The site on this bacterial ASCH domain-containing protein poses a mixed chemical problem. Several tryptophans offer broad, largely nonpolar faces, but they lie among lysine, glutamate and histidine side chains. A binder has to cover the rings while leaving their polar neighbours either in water or with suitable partners.

Target sequence: MNSRIGVIMGLDINNLPQKALSIRQPWAWLIVNGFKDVENRTWKTKYRGPVLVHASKKIDKHAYEWVEWKFGGSIKIPAPEQLDCGGIVGLTTIVDCIEEFSDSRWHALGACGFILKESKPLPFMPCNGRLGFFSIKYNSK

Starting nanobody (VHH): QLQLVESGGGLVQAGGSMRLSCAASRNIIKYDLGWHRQAPGKQRELVAKIDDGITDYADSVKGRFTISRDNTKNTVYLQMNSLKVEDTAVYYCAALLDSIFRVYWGQGTQVTVSS

Folding the sequences together gives this model.
């Protein structure tokens, strides 16, 4: 059924998580490409484990100015019109949830920081997102 | 919310000097600070910044411009010496905190260098 695409980037698509989290671009791109190791939320979670990264339809254009200031072009974020939005763009693993102190520059002031590891991009799968964690079956149709 | 107001711009002869000031609406000690400029028909470009306590300058202004700060007055400065016609631009004060993921901009002040 999905055997041709069931081994994408060395991953077995039948073993991917069904849990997803919606994140605005370009922050989603920064996460799945391994630059950003914290996802900021106003809520905490006890969940630890893999999660699909859903790129929401909105782009945070302020991110481009901030990244340019801090990294001077050493991180080359694709132009807004080249970013995949409104679908699954990768996966990551939540390993911790930190409320107060973090050594990461990616932890926003006053946010619950979901600490991320083993982030990887996936082929884009268009789908609607939802608030919070939601369920979705990755399907590259 | 941080507000930034530039002053000190105007007309100056080539070879002259000028100092820009930027007044902040709150304490700036934890902020990274900078100056950018935009010449007519060009994109905004970095001129100078203080980032994590380290100063950095665009190549076109090195040795001529100096960024500094006065935390007691919540003010950042740009000293511009040996001015050239190509330094003509609107100059913008800028500031950020890492933890906020946003660059705050002033409204700009015009600097015009006449030959």
């Amino acid at each position: 059924m999905n055997s041709r695409i069931g081994v994408i980037m060395g991953l077995d698509i039948n073993n991917l998580p069904q849990k997803a989290l919606s994140i605005r671009q370009p922050w989603a791109w920064l996460i799945v490409n391994g630059f950003k190791d914290v996802e900021n939320r106003t809520w905490k979670t006890k969940y630890r484990g893999p999660v699909l990264v859903h790129a929401s339809k909105k782009i945070d254009k302020h991110a481009y100015e901030w990244v340019e200031w801090k990294f001077g072009g050493s991180i080359k974020i694709p132009a807004p019109e080249q970013l995949d939005c409104g679908g699954i763009v990768g996966l990551t693993t939540i390993v911790d949830c930190i409320e107060e102190f973090s050594d990461s520059r990616w932890h926003a002031l006053g946010a619950c920081g979901f600490i991320l590891k083993e982030s990887k991009p996936l082929p884009f799968m268009p789908c609607n997102g939802r608030l919070g964690f939601f369920s979705i079956k990755y399907n590259s149709k | 919310q941080l507000q930034l107001v530039e002053s000190g711009g105007g007309l100056v002869q080539a070879g002259g000097s000028m100092r820009l000031s930027c007044a902040a609406s709150r304490n700036i000690i934890k902020y990274d600070l900078g100056w950018h400029r935009q010449a007519p028909g060009k994109q905004r470009e970095l001129v100078a910044k203080i980032d994590d306590g380290i100063t950095d300058y665009a190549d076109s202004v090195k040795g001529r411009f100096t960024i500094s700060r006065d935390n007691t007055k919540n003010t950042v400065y740009l000293q511009m010496n040996s001015l050239k016609v190509e330094d003509t631009a609107v100059y913008y004060c800028a500031a950020l905190l890492d933890s906020i993921f946003r660059v705050y901009w002033g409204q700009g002040t015009q600097v015009t260098v006449s030959s």

All structures and effects on binding described here are computed, and none has been measured. Residues are numbered sequentially along each chain, not by an antibody scheme. Each step makes one swap in the parent, the best design so far.

At the start, the binder's D32 (CDR1), H36 (framework), K49 (CDR2) and A94, L96 and V103 (CDR3) surround the target's W69, which sits in a helix. Binder D32, D51 and D98 form salt bridges with the adjacent K70. CDR3 also reaches the target loop containing W106, A108 and L109, and the binder's framework W105 hydrogen-bonds to target E65.

## Step 1: D98Y

The binder's D98, in CDR3, pairs with the target's K70, and this swap replaces it with tyrosine. The change is predicted to weaken binding greatly, so the parent stays.

The model finds no reliable placement for the variant, which leaves its contacts unknown. Losing the negative charge beside the lysine is a plausible cause, though the added bulk may also matter.

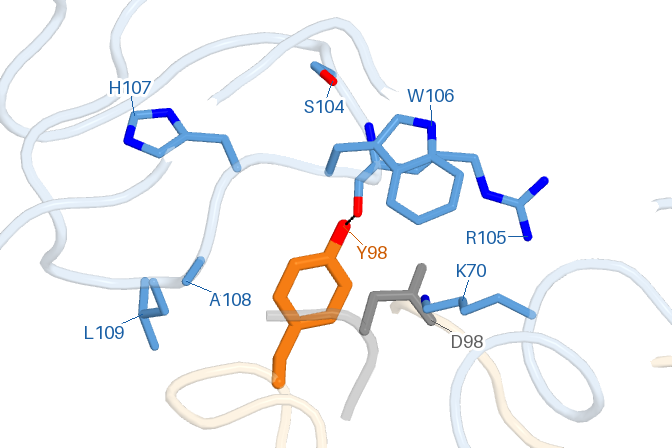
D98Y, with the old side chain in gray, the new one in orange, and target residues including K70, W106 and L109 in blue. In every panel, a dashed line is a polar contact in that particular model; the discussion ignores those that don't recur across predictions.

## Step 2: D98W

Tryptophan takes the place of the same aspartate, the salt-bridge partner of target K70. This variant ranks far below the parent and is dropped.

Its binding geometry is uncertain too. An indole offers plenty of surface for packing but cannot balance the charge of a lysine, which may be what this position needs to do.

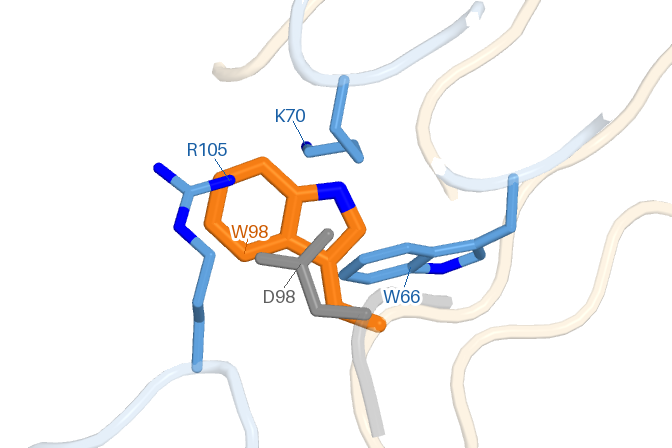
D98W, with the variant laid onto the parent's pose beside target W66, K70 and R105.

## Step 3: L96D

In CDR3, L96 lies against the target's W66, W69 and K70. With aspartate there, the nanobody is much less likely to bind, by the model, and the swap is not kept.

No dependable complex emerges. A carboxylate pressed against tryptophan rings would have to shed water, and the nearby lysine probably cannot repay that cost.

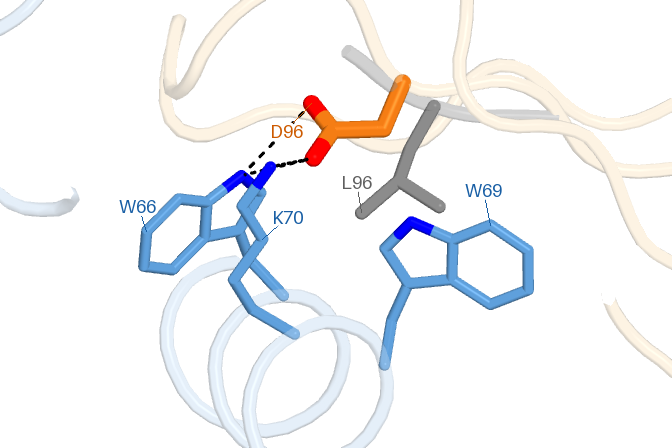
L96D next to the target's W66, W69 and K70.

## Step 4: F101H

Histidine replaces F101, a CDR3 residue that sits in a pocket lined by target W27, W66, W106 and A108. Predicted binding weakens sharply, and phenylalanine stays.

The model cannot settle on how this variant docks. Histidine is aromatic but smaller and more polar than phenylalanine, so it is likely a poorer match for the hydrophobic lining.

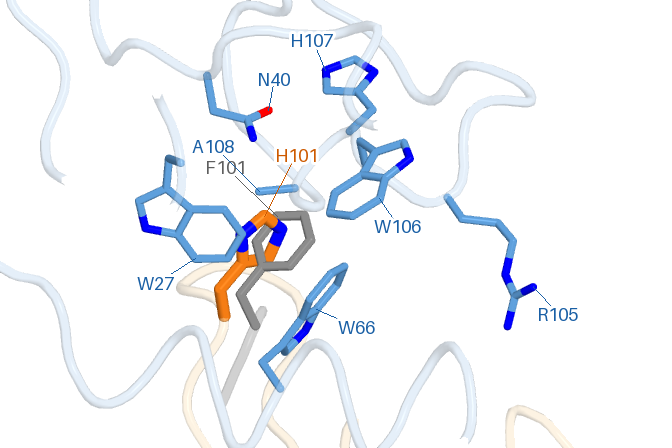
F101H among target residues including W27, W66, W106 and A108.

## Step 5: L97D

The binder's L97, also in CDR3, only grazes target W66 and is swapped for aspartate. This is predicted to strengthen binding, and the variant becomes the parent.

D97 has just as little contact with W66. The difference appears next door, where binder D98 gains a hydrogen bond to target W66, along with packing and a backbone-to-backbone hydrogen bond with target L109. The benefit therefore seems indirect, perhaps through a loop shape that presents D98 better.

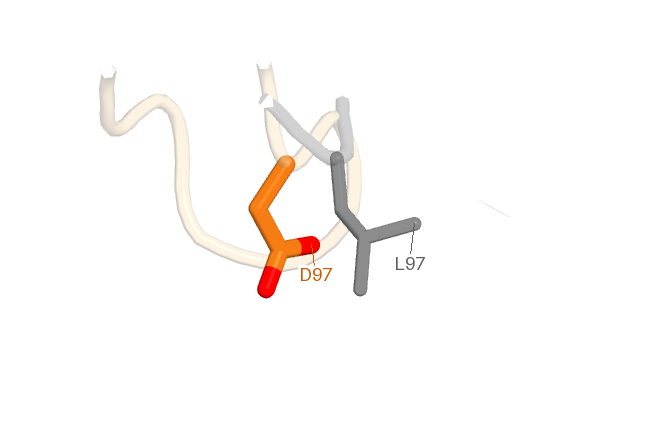
L97D, with the earlier binder laid onto the new pose and no target residue near enough to draw.

## Step 6: F101T

On the parent that now carries D97, threonine replaces the F101 ring that touches target W27, W66, W106 and A108. The design ranks far lower and is set aside.

T101 still meets W27 and W66 but no longer reaches W106 or A108, and binder D98 loses its backbone bond to target L109. A new salt bridge from binder R44 to target E65 does not compensate. The short side chain probably leaves the pocket underfilled.

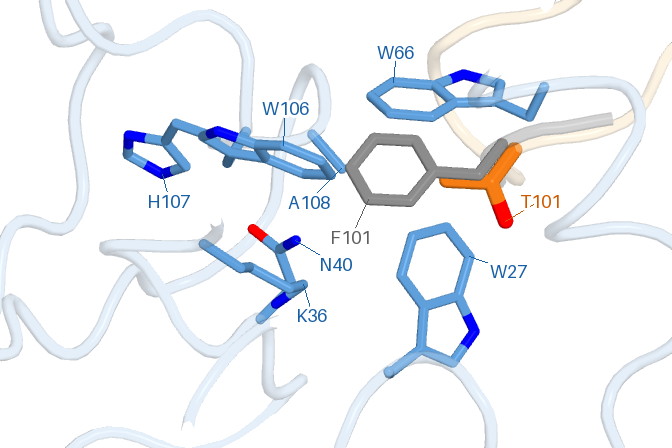
F101T with the target's W27, W66, W106, A108 and their neighbours.

## Step 7: F101Y

This swap adds a hydroxyl to F101, within its enclosure of target W27, W66, W106 and A108. By the model, binding becomes much less likely, so the parent is unchanged.

Y101 packs against W27, W66 and A108 and forms hydrogen bonds to target N40 and the backbone of W106, but packing with W106 is lost. The new bonds may not repay the cost of burying a hydroxyl and shifting the ring. Added hydrogen bonds do not by themselves make a better design.

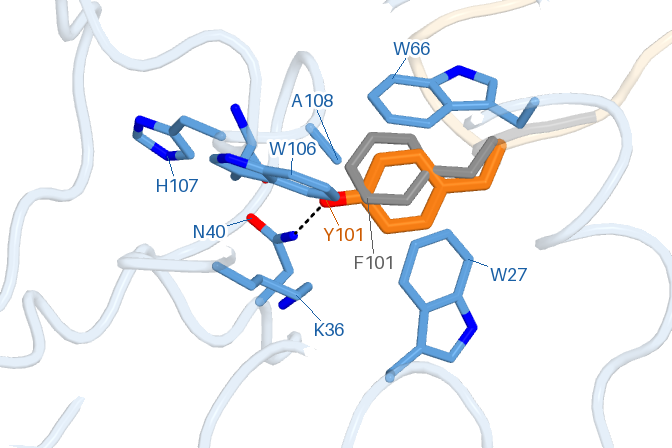
F101Y near target residues including W27, N40, W66 and W106.

## Step 8: D32R

In CDR1, D32 rests on target W69 and forms a salt bridge with K70. Arginine reverses its charge. The variant ranks about level with the parent, which is retained.

R32 still touches W69 but brings a positive charge close to K70. Packing also disappears between binder A94 and target W69, binder L96 and target K70, and binder R102 and target H62. The contacts do not explain why this costs so little, but the result suggests that the salt bridge from position 32 is dispensable.

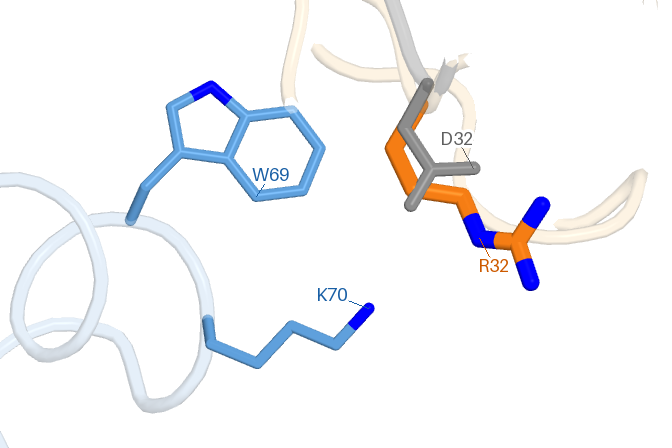
D32R beside the target's W69 and K70.

## Step 9: L96M

Methionine is placed at position 96, where leucine contacts target W66, W69 and K70. The swap is predicted to weaken binding and is not carried forward.

M96 touches the same residues, so the contacts offer no clear reason. A longer, more flexible chain may be harder to accommodate this close to the target helix.

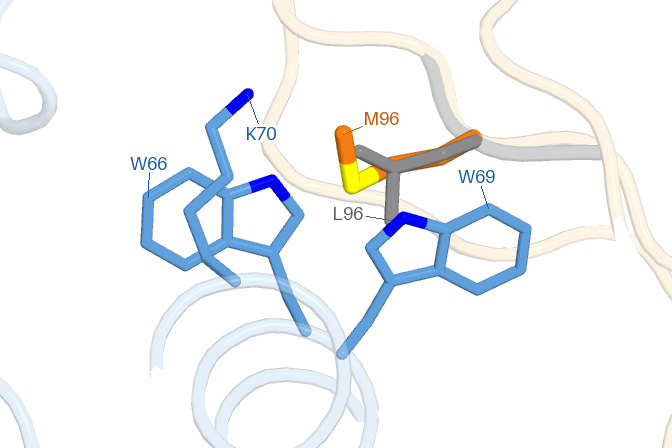
L96M against target W66, W69 and K70.

## Step 10: S99L

The small, polar S99 in CDR3 lies against target L109 and here becomes leucine. The result ranks lower than the parent, so serine remains.

L99 packs against L109 as well and finds no additional partner. Pairing leucines is often favorable, but in this case the extra nonpolar bulk may stay exposed or disturb the turn of the loop.

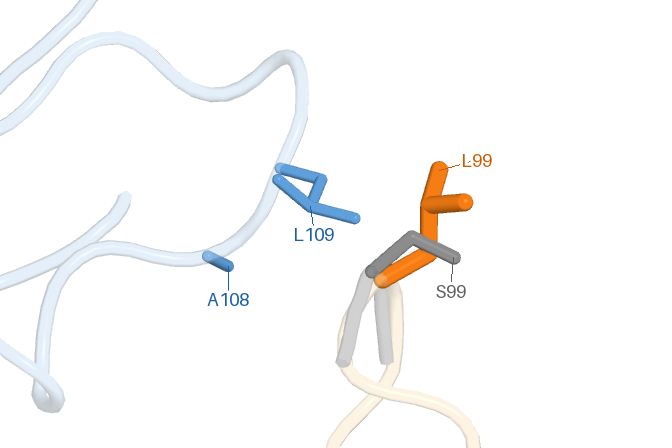
S99L alongside the target's A108 and L109.

## Step 11: F101W

Tryptophan enlarges the ring at F101, whose target partners are W27, W66, W106 and A108. The model makes this variant less likely to bind, and it is discarded.

W101 keeps all those partners, but binder D98 loses both its packing and its backbone bond with target L109, and binder L96 loses contact with target K70. The larger ring may displace the surrounding loop. The penalty is smaller than for threonine or tyrosine on the same parent, consistent with a pocket that prefers a hydrophobic ring of phenylalanine's size.

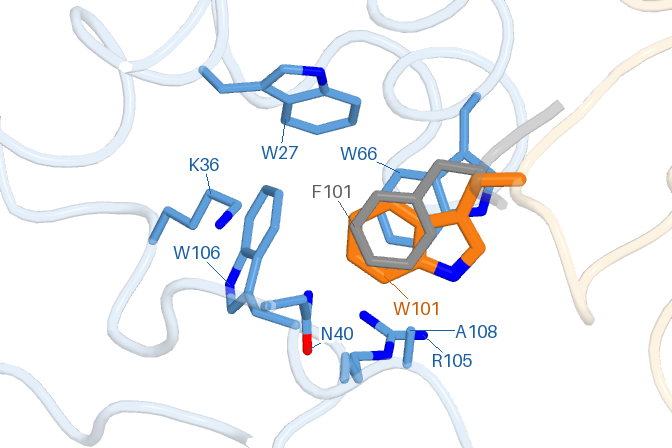
F101W surrounded by target residues including W27, W66, W106 and A108.

## Step 12: V103W

In the parent, V103 of CDR3 sits against E65, W66 and W69 on the target helix. Swapping it for tryptophan is predicted to weaken binding severely, and valine is kept.

No trustworthy docked arrangement is found. Valine appears to occupy a tight space, where an indole could hold the two proteins apart.

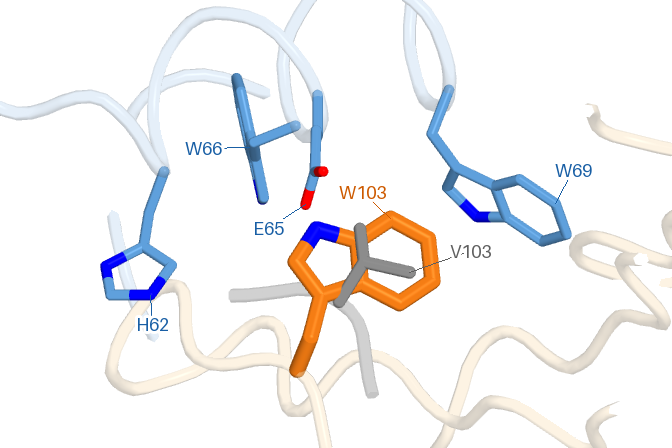
V103W with target H62, E65, W66 and W69.

## Step 13: L96A

Alanine cuts L96, which touches target W66, W69 and K70, back to a methyl group. The variant ranks higher and becomes the parent, carrying both A96 and D97.

A96 contacts only W69, so added packing cannot explain the gain. One reading is that leucine crowds the helix and a small nonpolar residue lets the surfaces settle together. That would also fit the poorer predictions for the long methionine and the charged aspartate.

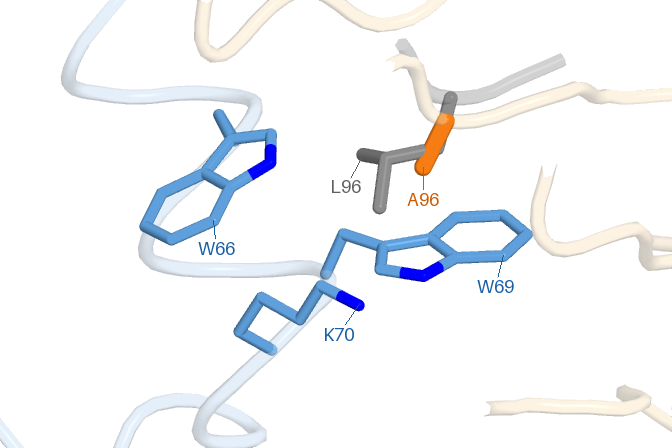
L96A facing the target's W66, W69 and K70.

## Step 14: D32N

Asparagine keeps the shape of D32, which packs against target W69 and pairs with K70, but removes its charge. By the model, the nanobody is now more likely to bind, and N32 joins A96 and D97 in the parent.

N32 stays on W69 and gives up the salt bridge. In the binder's CDR2, D51 gains a hydrogen bond to W69 and packing with K70, while D52 forms a new salt bridge to K70. Removing a competing carboxylate may free the lysine to engage CDR2. Arginine also removes that carboxylate, but its size and positive charge may cancel the benefit.

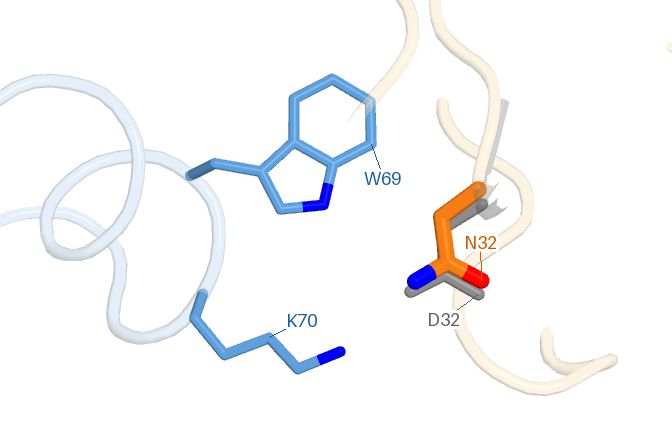
D32N next to target W69 and K70.

## Step 15: R102K

Lysine replaces R102, a CDR3 residue that leans on target H62. Predicted binding is essentially unchanged, and the parent keeps arginine.

K102 lies against H62 too. Either long, positively charged side chain seems able to supply this contact, with no evident need for the guanidinium group.

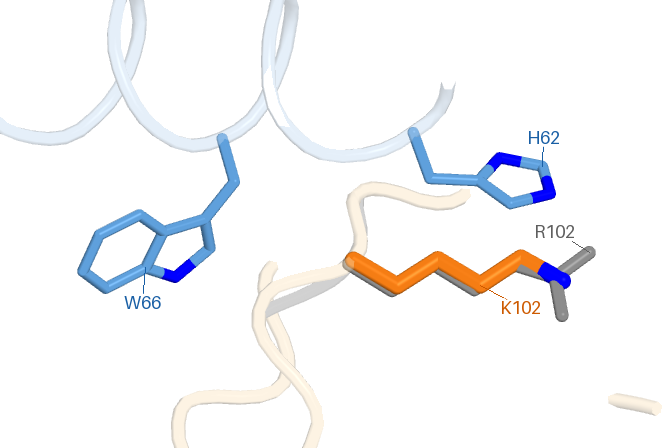
R102K near the target's H62 and W66.

## Step 16: S99T

Threonine adds a methyl group to S99, next to target L109. The two designs rank about the same, so the swap is not adopted.

T99 preserves the contact with L109. Taken with the leucine variant, this suggests that the position accepts a small polar residue and gains nothing from extra bulk.

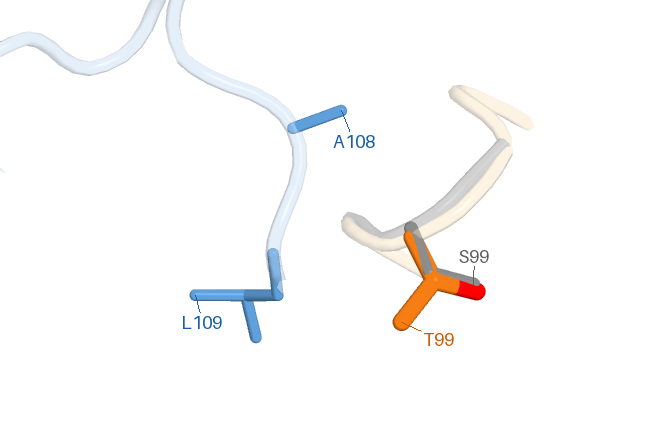
S99T beside target A108 and L109.

## Step 17: D98L

In this parent, D98 forms a salt bridge with target K70 and a hydrogen bond to W66, and it meets L109 through both packing and a backbone hydrogen bond. Leucine offers a similar branched shape without the charge. The swap is predicted to weaken binding by a large margin, and aspartate stays.

L98 retains the backbone bond and packs against W66, but the side chain's polar bonds and the packing with L109 are gone. Target W69 also loses its contact with binder N32 and its hydrogen bond with binder D51. Together with the tyrosine and tryptophan variants, this points to the carboxylate as the important feature.

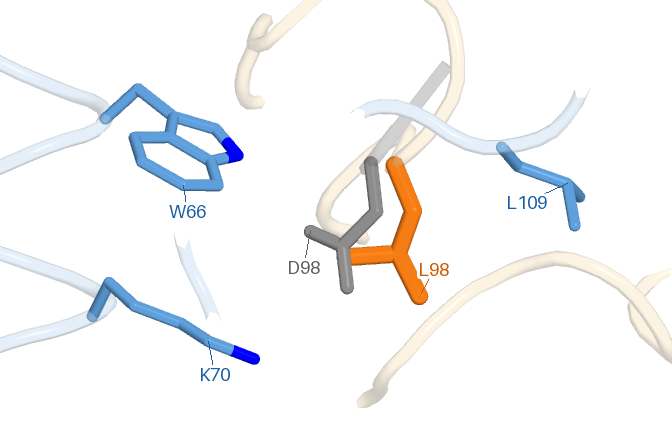
D98L with the target's W66, K70 and L109.

## The resulting design

The best design overall is the one from step 14. It carries D32N, L96A and L97D, ranks far above the starting nanobody, and has a confidently predicted interface.

Final sequence: QLQLVESGGGLVQAGGSMRLSCAASRNIIKYNLGWHRQAPGKQRELVAKIDDGITDYADSVKGRFTISRDNTKNTVYLQMNSLKVEDTAVYYCAAADDSIFRVYWGQGTQVTVSS

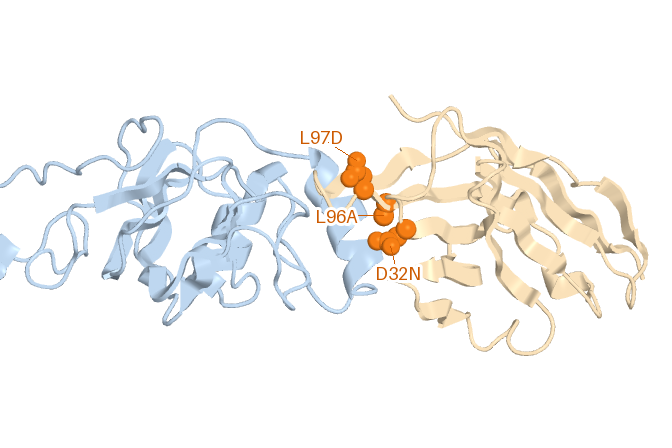
The whole final complex, with the target in pale blue, the binder in pale orange, and the side chains that differ from the start as orange spheres.

## What the target wants from a binder

The predictions favor a binder that closely surrounds target W69 and offers acidic partners to K70. Binder N32, H36, K49, A94, A96 and V103 enclose the tryptophan, D51, D52 and D98 pair with the lysine, and W105 hydrogen-bonds to target E65. Of these positions, only 32, 96, 98 and 103 are varied here, so the roles of the others rest on modelled contacts alone.

The clearest preferences are for aspartate at binder position 98, linking target K70, W66 and L109, and phenylalanine at 101, filling the pocket of W27, W66, W106 and A108. Against the helix, the model favors compact, uncharged side chains: asparagine at 32, alanine at 96 and valine at 103. Aspartate is preferred to leucine at 97, apparently for its effect on the loop. Serine or threonine serves at 99, and arginine or lysine at 102.

The predictions argue against trading the carboxylate at 98 for a hydrophobic or aromatic group, and against making 101 smaller, larger or more polar. They also disfavor an acid or a long chain at 96, leucine at 99 and tryptophan at 103. Although the site is rich in aromatic rings, none of the swaps that add hydrophobic bulk improves predicted binding.